The binder covers a mostly helical patch on the molybdopterin synthase sulfur carrier subunit from Micrococcales, where small and hydrophobic residues lie among charged ones.

The target sequence is: MATVTVRYFAAARAAAGGLDQETVEADTPESAFAALVATHGPELARVVGISSYLLDGVSLSREALGERVVGAVRIDVLPPFAGG

The starting binder is an antibody Fv: VH: DVQLQESGPSLVKPSQTLSLTCSVTGDSITNDFWSWIRKFPGNRLEYMGYVSQNGNPYYNPSLKSRISITRDTSKNQYYLDLNSVTTEDTATYYCANFLADYWGQGTLVTVSA VL: DIVLTQSPATLSVTPGNSVSLSCRASQSVIFFLHWYQQKSHESPRLLIKFASMLQSGIPSRFSGSGSGTDFTLSINSVETEDFGMYFCQQILGLSYTFGGGTKLEIK

This is the structural model for those sequences.
Amino acid sequence: MATVTVRYFAAARAAAGGLDQETVEADTPESAFAALVATHGPELARVVGISSYLLDGVSLSREALGERVVGAVRIDVLPPFAGG
Amino acid sequence: DVQLQESGPSLVKPSQTLSLTCSVTGDSITNDFWSWIRKFPGNRLEYMGYVSQNGNPYYNPSLKSRISITRDTSKNQYYLDLNSVTTEDTATYYCANFLADYWGQGTLVTVSA
Amino acid sequence: DIVLTQSPATLSVTPGNSVSLSCRASQSVIFFLHWYQQKSHESPRLLIKFASMLQSGIPSRFSGSGSGTDFTLSINSVETEDFGMYFCQQILGLSYTFGGGTKLEIK
Repeated sequence: MATVTVRYFAAARAAAGGLDQETVEADTPESAFAALVATHGPELARVVGISSYLLDGVSLSREALGERVVGAVRIDVLPPFAGG
Repeated sequence: DVQLQESGPSLVKPSQTLSLTCSVTGDSITNDFWSWIRKFPGNRLEYMGYVSQNGNPYYNPSLKSRISITRDTSKNQYYLDLNSVTTEDTATYYCANFLADYWGQGTLVTVSA
Repeated sequence: DIVLTQSPATLSVTPGNSVSLSCRASQSVIFFLHWYQQKSHESPRLLIKFASMLQSGIPSRFSGSGSGTDFTLSINSVETEDFGMYFCQQILGLSYTFGGGTKLEIK
């Protein structure tokens, strides 16, 4: 279990009810996104699906979303061109 | 515990509007996204659309010219209206929340002359 | 539209044996895929959400795996209560498409 702080930008922020960020306990970036989609609904799933991501400021590929995280981490959700 | 129950006619004539109600108990409909899903003869499922926590609808593009999903928060109910039905709309209609951990029991609607 | 192709259409199994059911997407859905069970005269029941997350109350003999376009539902040691239809659903694309289903039946 990690403490995952997700920061939302542009269209991701709108899809997350206008929140700038929120924190969830999760084992992977994937399970963190799953929990947040459960809370905020299907538009967040779509926006996450078209976004790029940073994990603690470093590019996080789609292939790495299933890899475990530990401690306290931050994930940035960056939709294309600020709201693509 | 959350429970969903579909109600409405079991028989509708072609060209008419199919209208169904989902009654939700155990939670407020303002707390989730509420879907309509149908199952055709032959076990094919189709997602029809939802109404959001704020009352905003979303429709499957294949249905968007014919479908309306609305709600009444004072009755804790949400509704399906499907216009201009044909025999191809014969199906079992389910209400469910978006993540589908709660389902109604389904109601068979037959479209026949 | 994202098309989900489930295989096999029918799977006959003796209780106690293990099975795997396939769902293939026409384009990547990342991990936005759910698995459902539907028994005769019942509503669908969510088994696995987001490709691999076991829904509360579902027996641990069910598991999901895969990402992108290829997904698998596994049932270890099938029990008689497991027979019925199994559907996958994607929740990334706009139409939230279901697969055509796999019927799990007693051999």

All structures and binding effects here are computed, not measured, and may be mistaken. Binder residues carry H: or L: for the heavy or light chain, numbered sequentially along each, and target residues carry no prefix.

At the start, H:F33, H:Y50 and H:F98 gather around P42. On the light chain, L:F31 lies against E30, F33 and L65, L:F32 against A45 and V48, and L:F50 against A34 and V37. Each step alters the best design so far, the incumbent, and is judged against it.

Can you tell me whether predicted binding gets worse or better with Y to F at position H:50, in CDR-H2?

Result: Much worse, most likely. Both rings rest on P42, and only the hydroxyl is removed, so the contacts do not explain the loss.

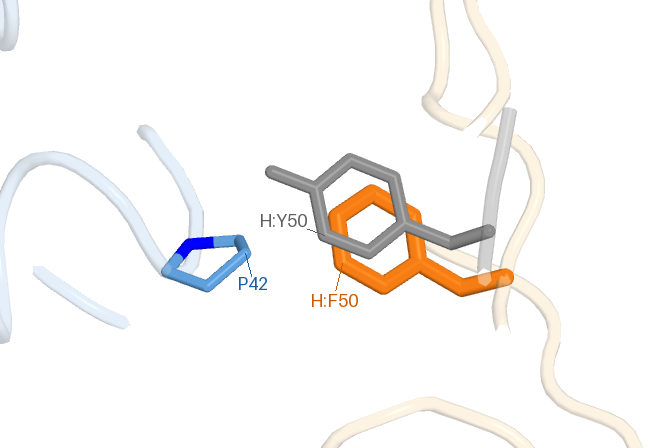
Y to F at position H:50 beside P42, with the old side chain gray, the new one orange and target residues blue. Throughout, dashed lines are the polar contacts of just the one model drawn; only those that persist from model to model count as bonds in the text.

True or false: F to W at position L:50, in CDR-L2, would boost the modelled affinity.

Result: False; predicted affinity drops sharply. Tryptophan still meets A34 and V37, but nearby L:M53 loses its contact with A34. The larger ring may be crowding the loop.

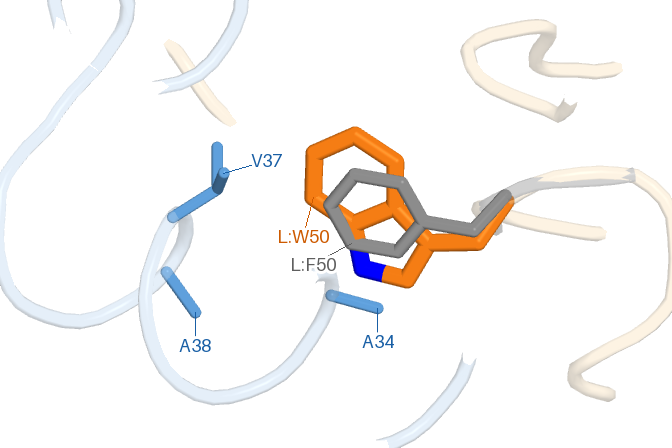
F to W at position L:50, with A34, V37 and A38.

With F to H at position L:32, in CDR-L1, would you expect a stronger or weaker binder?

Result: Far weaker, by prediction. Phenylalanine lies on A45 and V48, whereas the histidine variant cannot be placed reliably on the target. A polar ring plausibly suits these hydrocarbon side chains poorly.

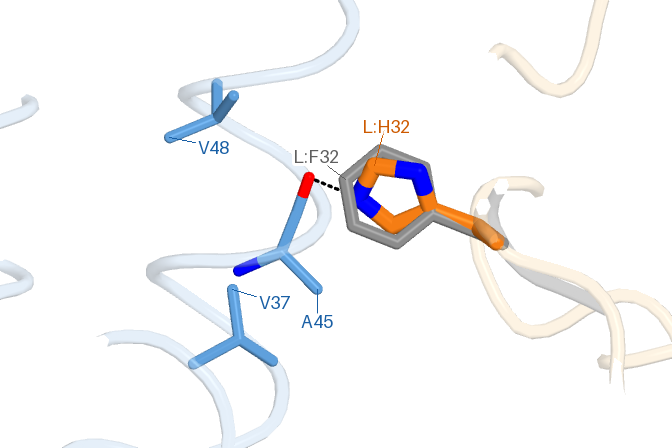
F to H at position L:32, with V37, A45 and V48.

Predict how F to V at position L:31, in CDR-L1, and F to I at position L:50 together affect complex formation.

Result: It is predicted to be strongly disfavoured. Smaller, branched side chains replace the rings that cover E30, F33 and L65 on one side and A34 and V37 on the other. No dependable arrangement emerges, and neither substitution can be blamed alone.

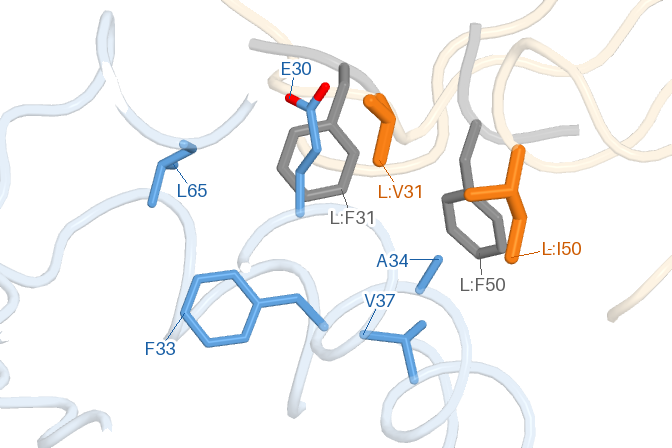
F to V at position L:31 and F to I at position L:50, with E30, F33, A34, V37 and L65.

Does predicted binding get worse or better with F to S at position L:31 and F to W at position L:32?

Result: Much worse, most likely. Serine hydrogen-bonds to E30 but gives up F33 and L65. Tryptophan contacts F33 and V37 in place of A45 and V48, and L:M53 leaves A34. The new hydrogen bond apparently does not pay for the disturbed packing.

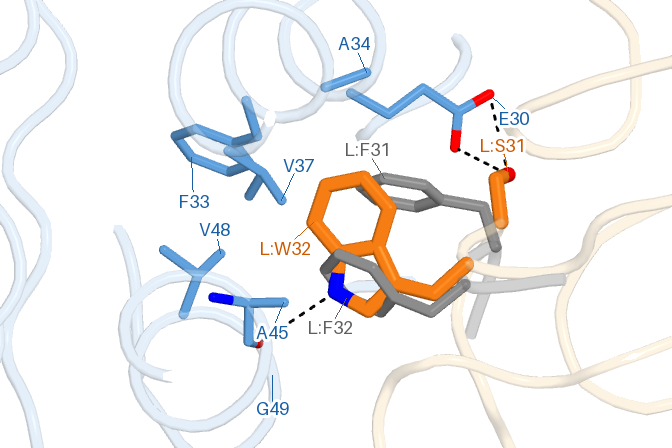
F to S at position L:31 and F to W at position L:32, with E30, F33, V37, A45 and V48.

True or false: F to L at position L:50 with Y to L at position L:96, in CDR-L3, would raise computed affinity.

Result: False; computed affinity falls steeply. The ring on A34 and V37 goes, along with a tyrosine that only grazes P42. Where this variant sits is uncertain, so its contacts cannot be read.

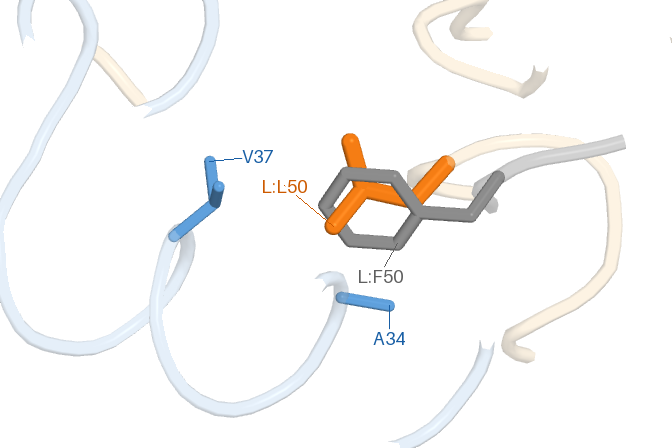
F to L at position L:50, with A34 and V37.

Given I to F at position L:30 and F to Y at position L:31, would you expect a stronger or weaker binder?

Result: Much weaker, as modelled. Both CDR-L1 side chains grow, one where isoleucine touches G49 and the other beside E30, F33 and L65. Crowding is possible, but there is no trustworthy structure to show it.

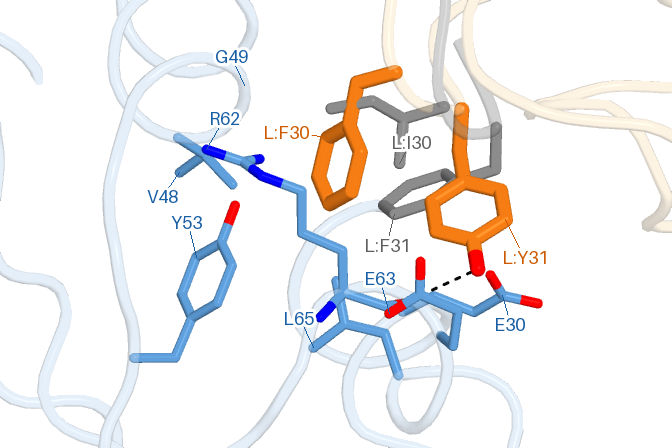
I to F at position L:30 and F to Y at position L:31, with E30, G49, R62 and L65.

Predict the effect on complex formation of L to V at position H:99, in CDR-H3, with F to K at position L:50.

Result: The complex is predicted to be heavily disfavoured. The side chain touching A38 shortens, and a charge replaces the ring on nonpolar A34 and V37. Either could hurt, and the variant finds no convincing placement.

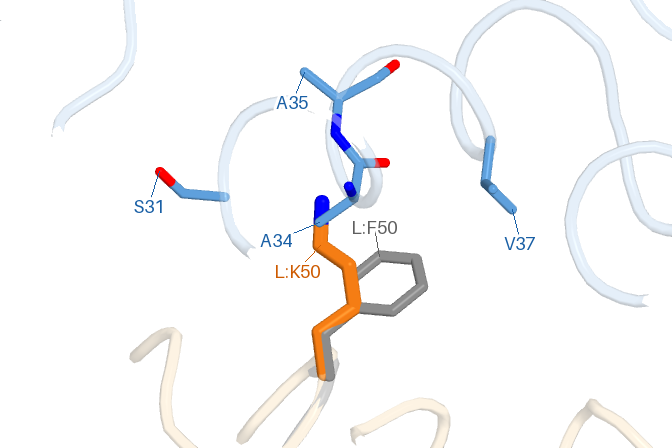
F to K at position L:50, with the variant overlaid on the earlier design's pose near A34 and V37.

Can you tell me whether predicted binding gets worse or better with F to L at position L:50 alone?

Result: Much worse, most likely, and the binding geometry is again unclear. This substitution is therefore damaging even with L:Y96 intact. Since both leucine and tryptophan fare badly, A34 and V37 seem to need the size and shape of phenylalanine as well as its hydrophobicity.

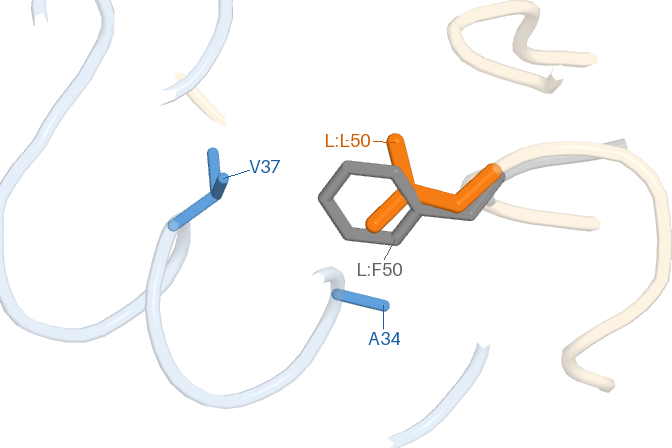
F to L at position L:50, beside A34 and V37.

True or false: F to K at position L:31 would boost predicted affinity.

Result: True, predicted affinity goes up, and this variant replaces the starting design as incumbent. Lysine keeps contact with E30 and releases F33 and L65. Their opposite charges may help, although no salt bridge appears.

The wider interface shifts too. L:I30 moves from G49 to L65, H:Y50 gains a hydrogen bond to R46, and H:Y58 settles against that arginine, while H:F33 leaves H40 and H:L99 leaves A38. The gain may owe much to this reseating.

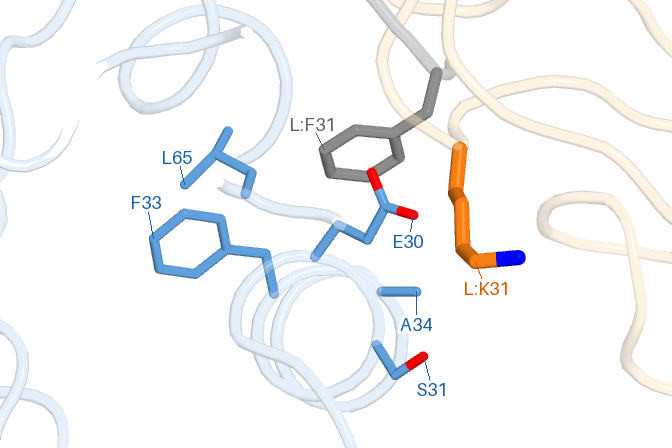
F to K at position L:31, with E30, F33 and L65.

If F to L at position L:32 were made, would you expect a stronger or weaker binder?

Result: Far weaker, in the prediction. The incumbent's ring now spans F33, A34, V37, A45 and V48, but leucine reaches only A45. R46 also loses its hydrogen bonds with H:Y50 and L:Y96 and its contact with H:Y58, so the disturbance extends to both chains.

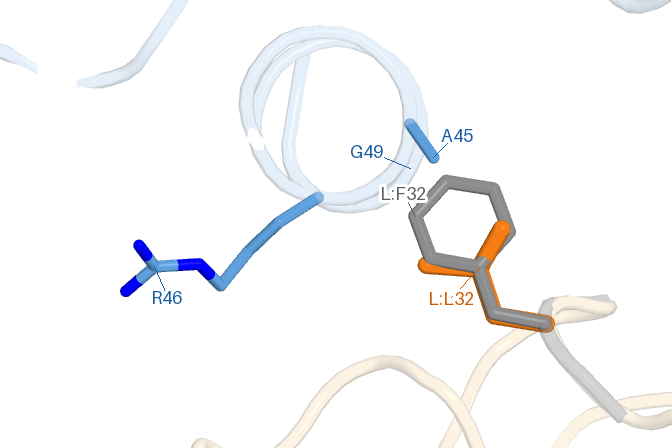
F to L at position L:32, with the old binder overlaid on the new pose near A45, R46 and G49.

Predict what Y to S at position H:58, in CDR-H2, and F to L at position L:32 do to complex formation.

Result: It is predicted to be strongly disfavoured. Tyrosine leans on R46, whereas serine makes no lasting contact. Leucine keeps only V37 and A45 from the ring's patch, and the hydrogen bonds from H:Y50 and L:Y96 to R46 vanish again.

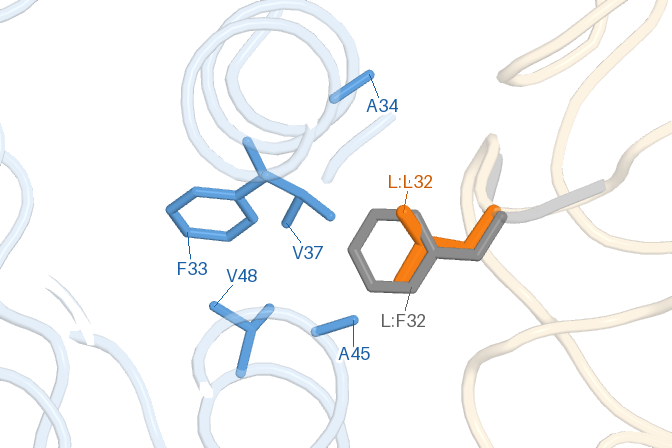
F to L at position L:32, with F33, A34, V37, A45 and V48.

Is modelled binding worse or better with S to L at position H:52, in CDR-H2?

Result: Worse, most likely. Leucine presses on E43, which serine hardly reaches, and H:F33, H:F98 and H:L99 pick up H40, V37 and A38 respectively. However, L:Y96 loses its hydrogen bond to R46. That loss, or hydrocarbon placed against a charged residue, may outweigh the extra packing.

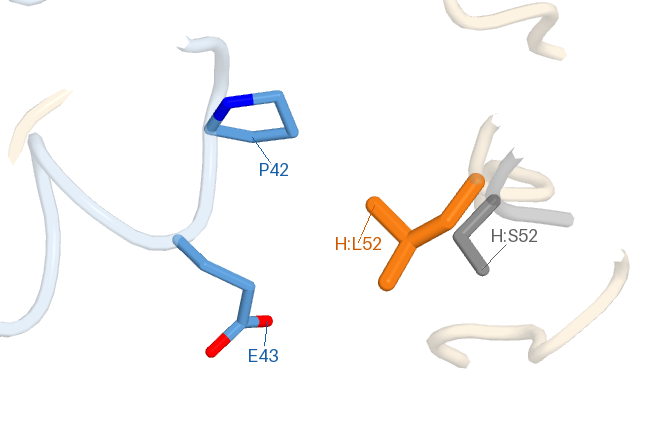
S to L at position H:52, with P42 and E43.

True or false: F to Y at position H:33, in CDR-H1, with Y to M at position L:96 would lift computed affinity.

Result: True, computed affinity rises, and both substitutions join L:K31 in the incumbent. The new tyrosine keeps P42 and E43 and adds G41. Methionine gives up the hydrogen bond and packing with R46 and merely brushes P42. That hydrogen bond is evidently dispensable here, though the credit cannot be divided between the substitutions.

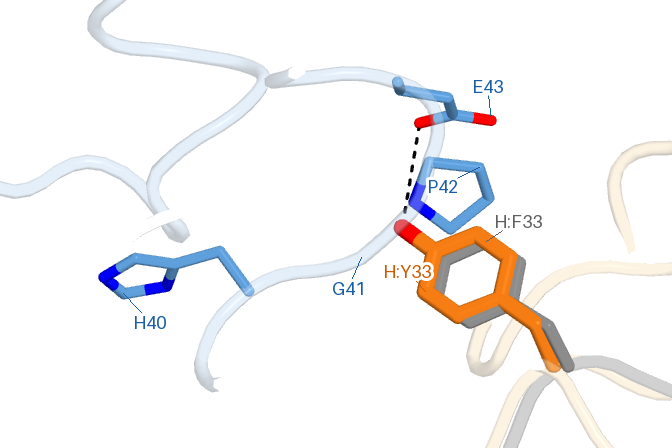
F to Y at position H:33, with H40, G41, P42 and E43.

With Y to F at position H:33 and F to A at position L:32, would you expect a stronger or weaker binder?

Result: Much weaker, as computed, with no reliable structure for the complex. The ring over G41, P42 and E43 loses its hydroxyl, and a methyl group replaces the side chain covering F33, V37, A45 and V48. Lost hydrophobic packing is a plausible cause, but the pair does not isolate it.

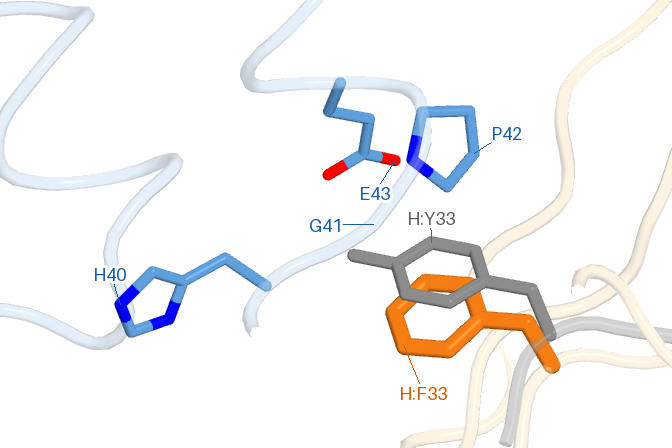
Y to F at position H:33, with the variant overlaid on the earlier design's pose near G41, P42 and E43.

Predict the outcome for complex formation of Y to D at position H:50 with F to L at position L:32.

Result: Complex formation is predicted to be favoured, and both substitutions are kept. Aspartate trades the tyrosine's packing on P42 and hydrogen bonds to E43 and R46 for a salt bridge with R46. Leucine touches A34 and A45, leaving F33, V37 and V48. Meanwhile, L:I30 gains F33 and R62, and L:S28 gains a backbone hydrogen bond to R62.

The earlier variants with this leucine both lose hydrogen bonds to R46. Perhaps the smaller side chain works once a negative charge holds that arginine, though aspartate is never tried alone.

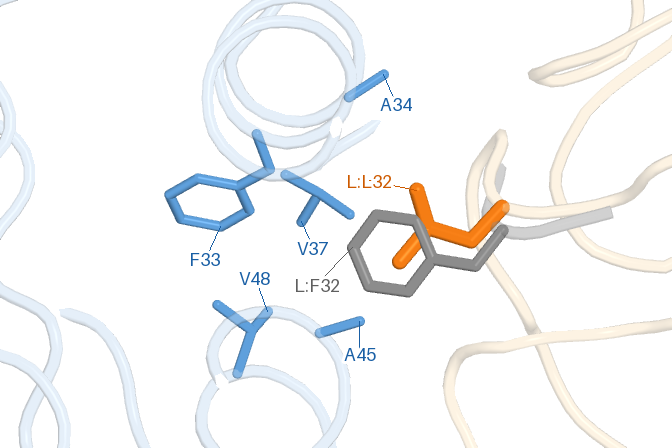
F to L at position L:32, among F33, A34, V37, A45 and V48.

This incumbent is the best design overall, predicted to bind far better than the start. It carries H:Y33, H:D50, L:K31, L:L32 and L:M96, and its interface is modelled with confidence.

Its sequence is: VH: DVQLQESGPSLVKPSQTLSLTCSVTGDSITNDYWSWIRKFPGNRLEYMGDVSQNGNPYYNPSLKSRISITRDTSKNQYYLDLNSVTTEDTATYYCANFLADYWGQGTLVTVSA VL: DIVLTQSPATLSVTPGNSVSLSCRASQSVIKLLHWYQQKSHESPRLLIKFASMLQSGIPSRFSGSGSGTDFTLSINSVETEDFGMYFCQQILGLSMTFGGGTKLEIK

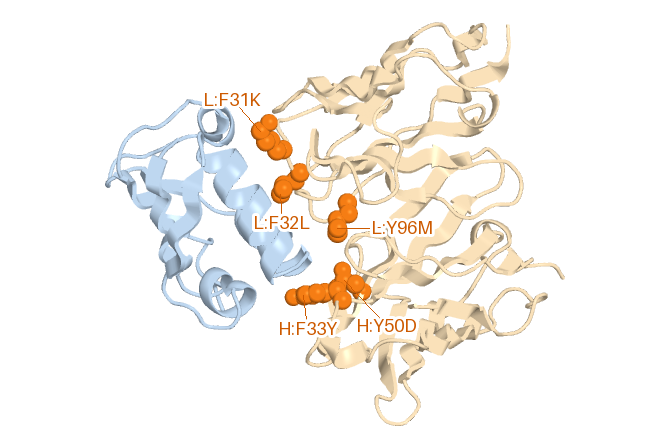
The whole final complex, with the target pale blue, the binder pale orange and side chains that differ from the start as orange spheres.

What, then, does this target want from a binder? On the heavy chain, the predictions favour aromatic rings over G41 and P42, supplied by H:Y33 and H:F98, and an acidic H:50 paired with R46, which H:Y58 and L:L94 flank. On the light chain, they favour phenylalanine at L:50 against A34, V37 and A38, and lysine at L:31 beside E30, which also hydrogen-bonds to the framework residue L:S67. Hydrophobic side chains at L:30, L:32 and L:92 together cover F33, A45, V48 and L65, while L:S28 holds R62.

The predictions argue against replacing L:F50, putting histidine at L:32 or leucine at H:52, and removing the polar group at H:50. Leucine at L:32 is favoured only alongside aspartate at H:50, so avoid shrinking that side chain unless R46 keeps a polar partner.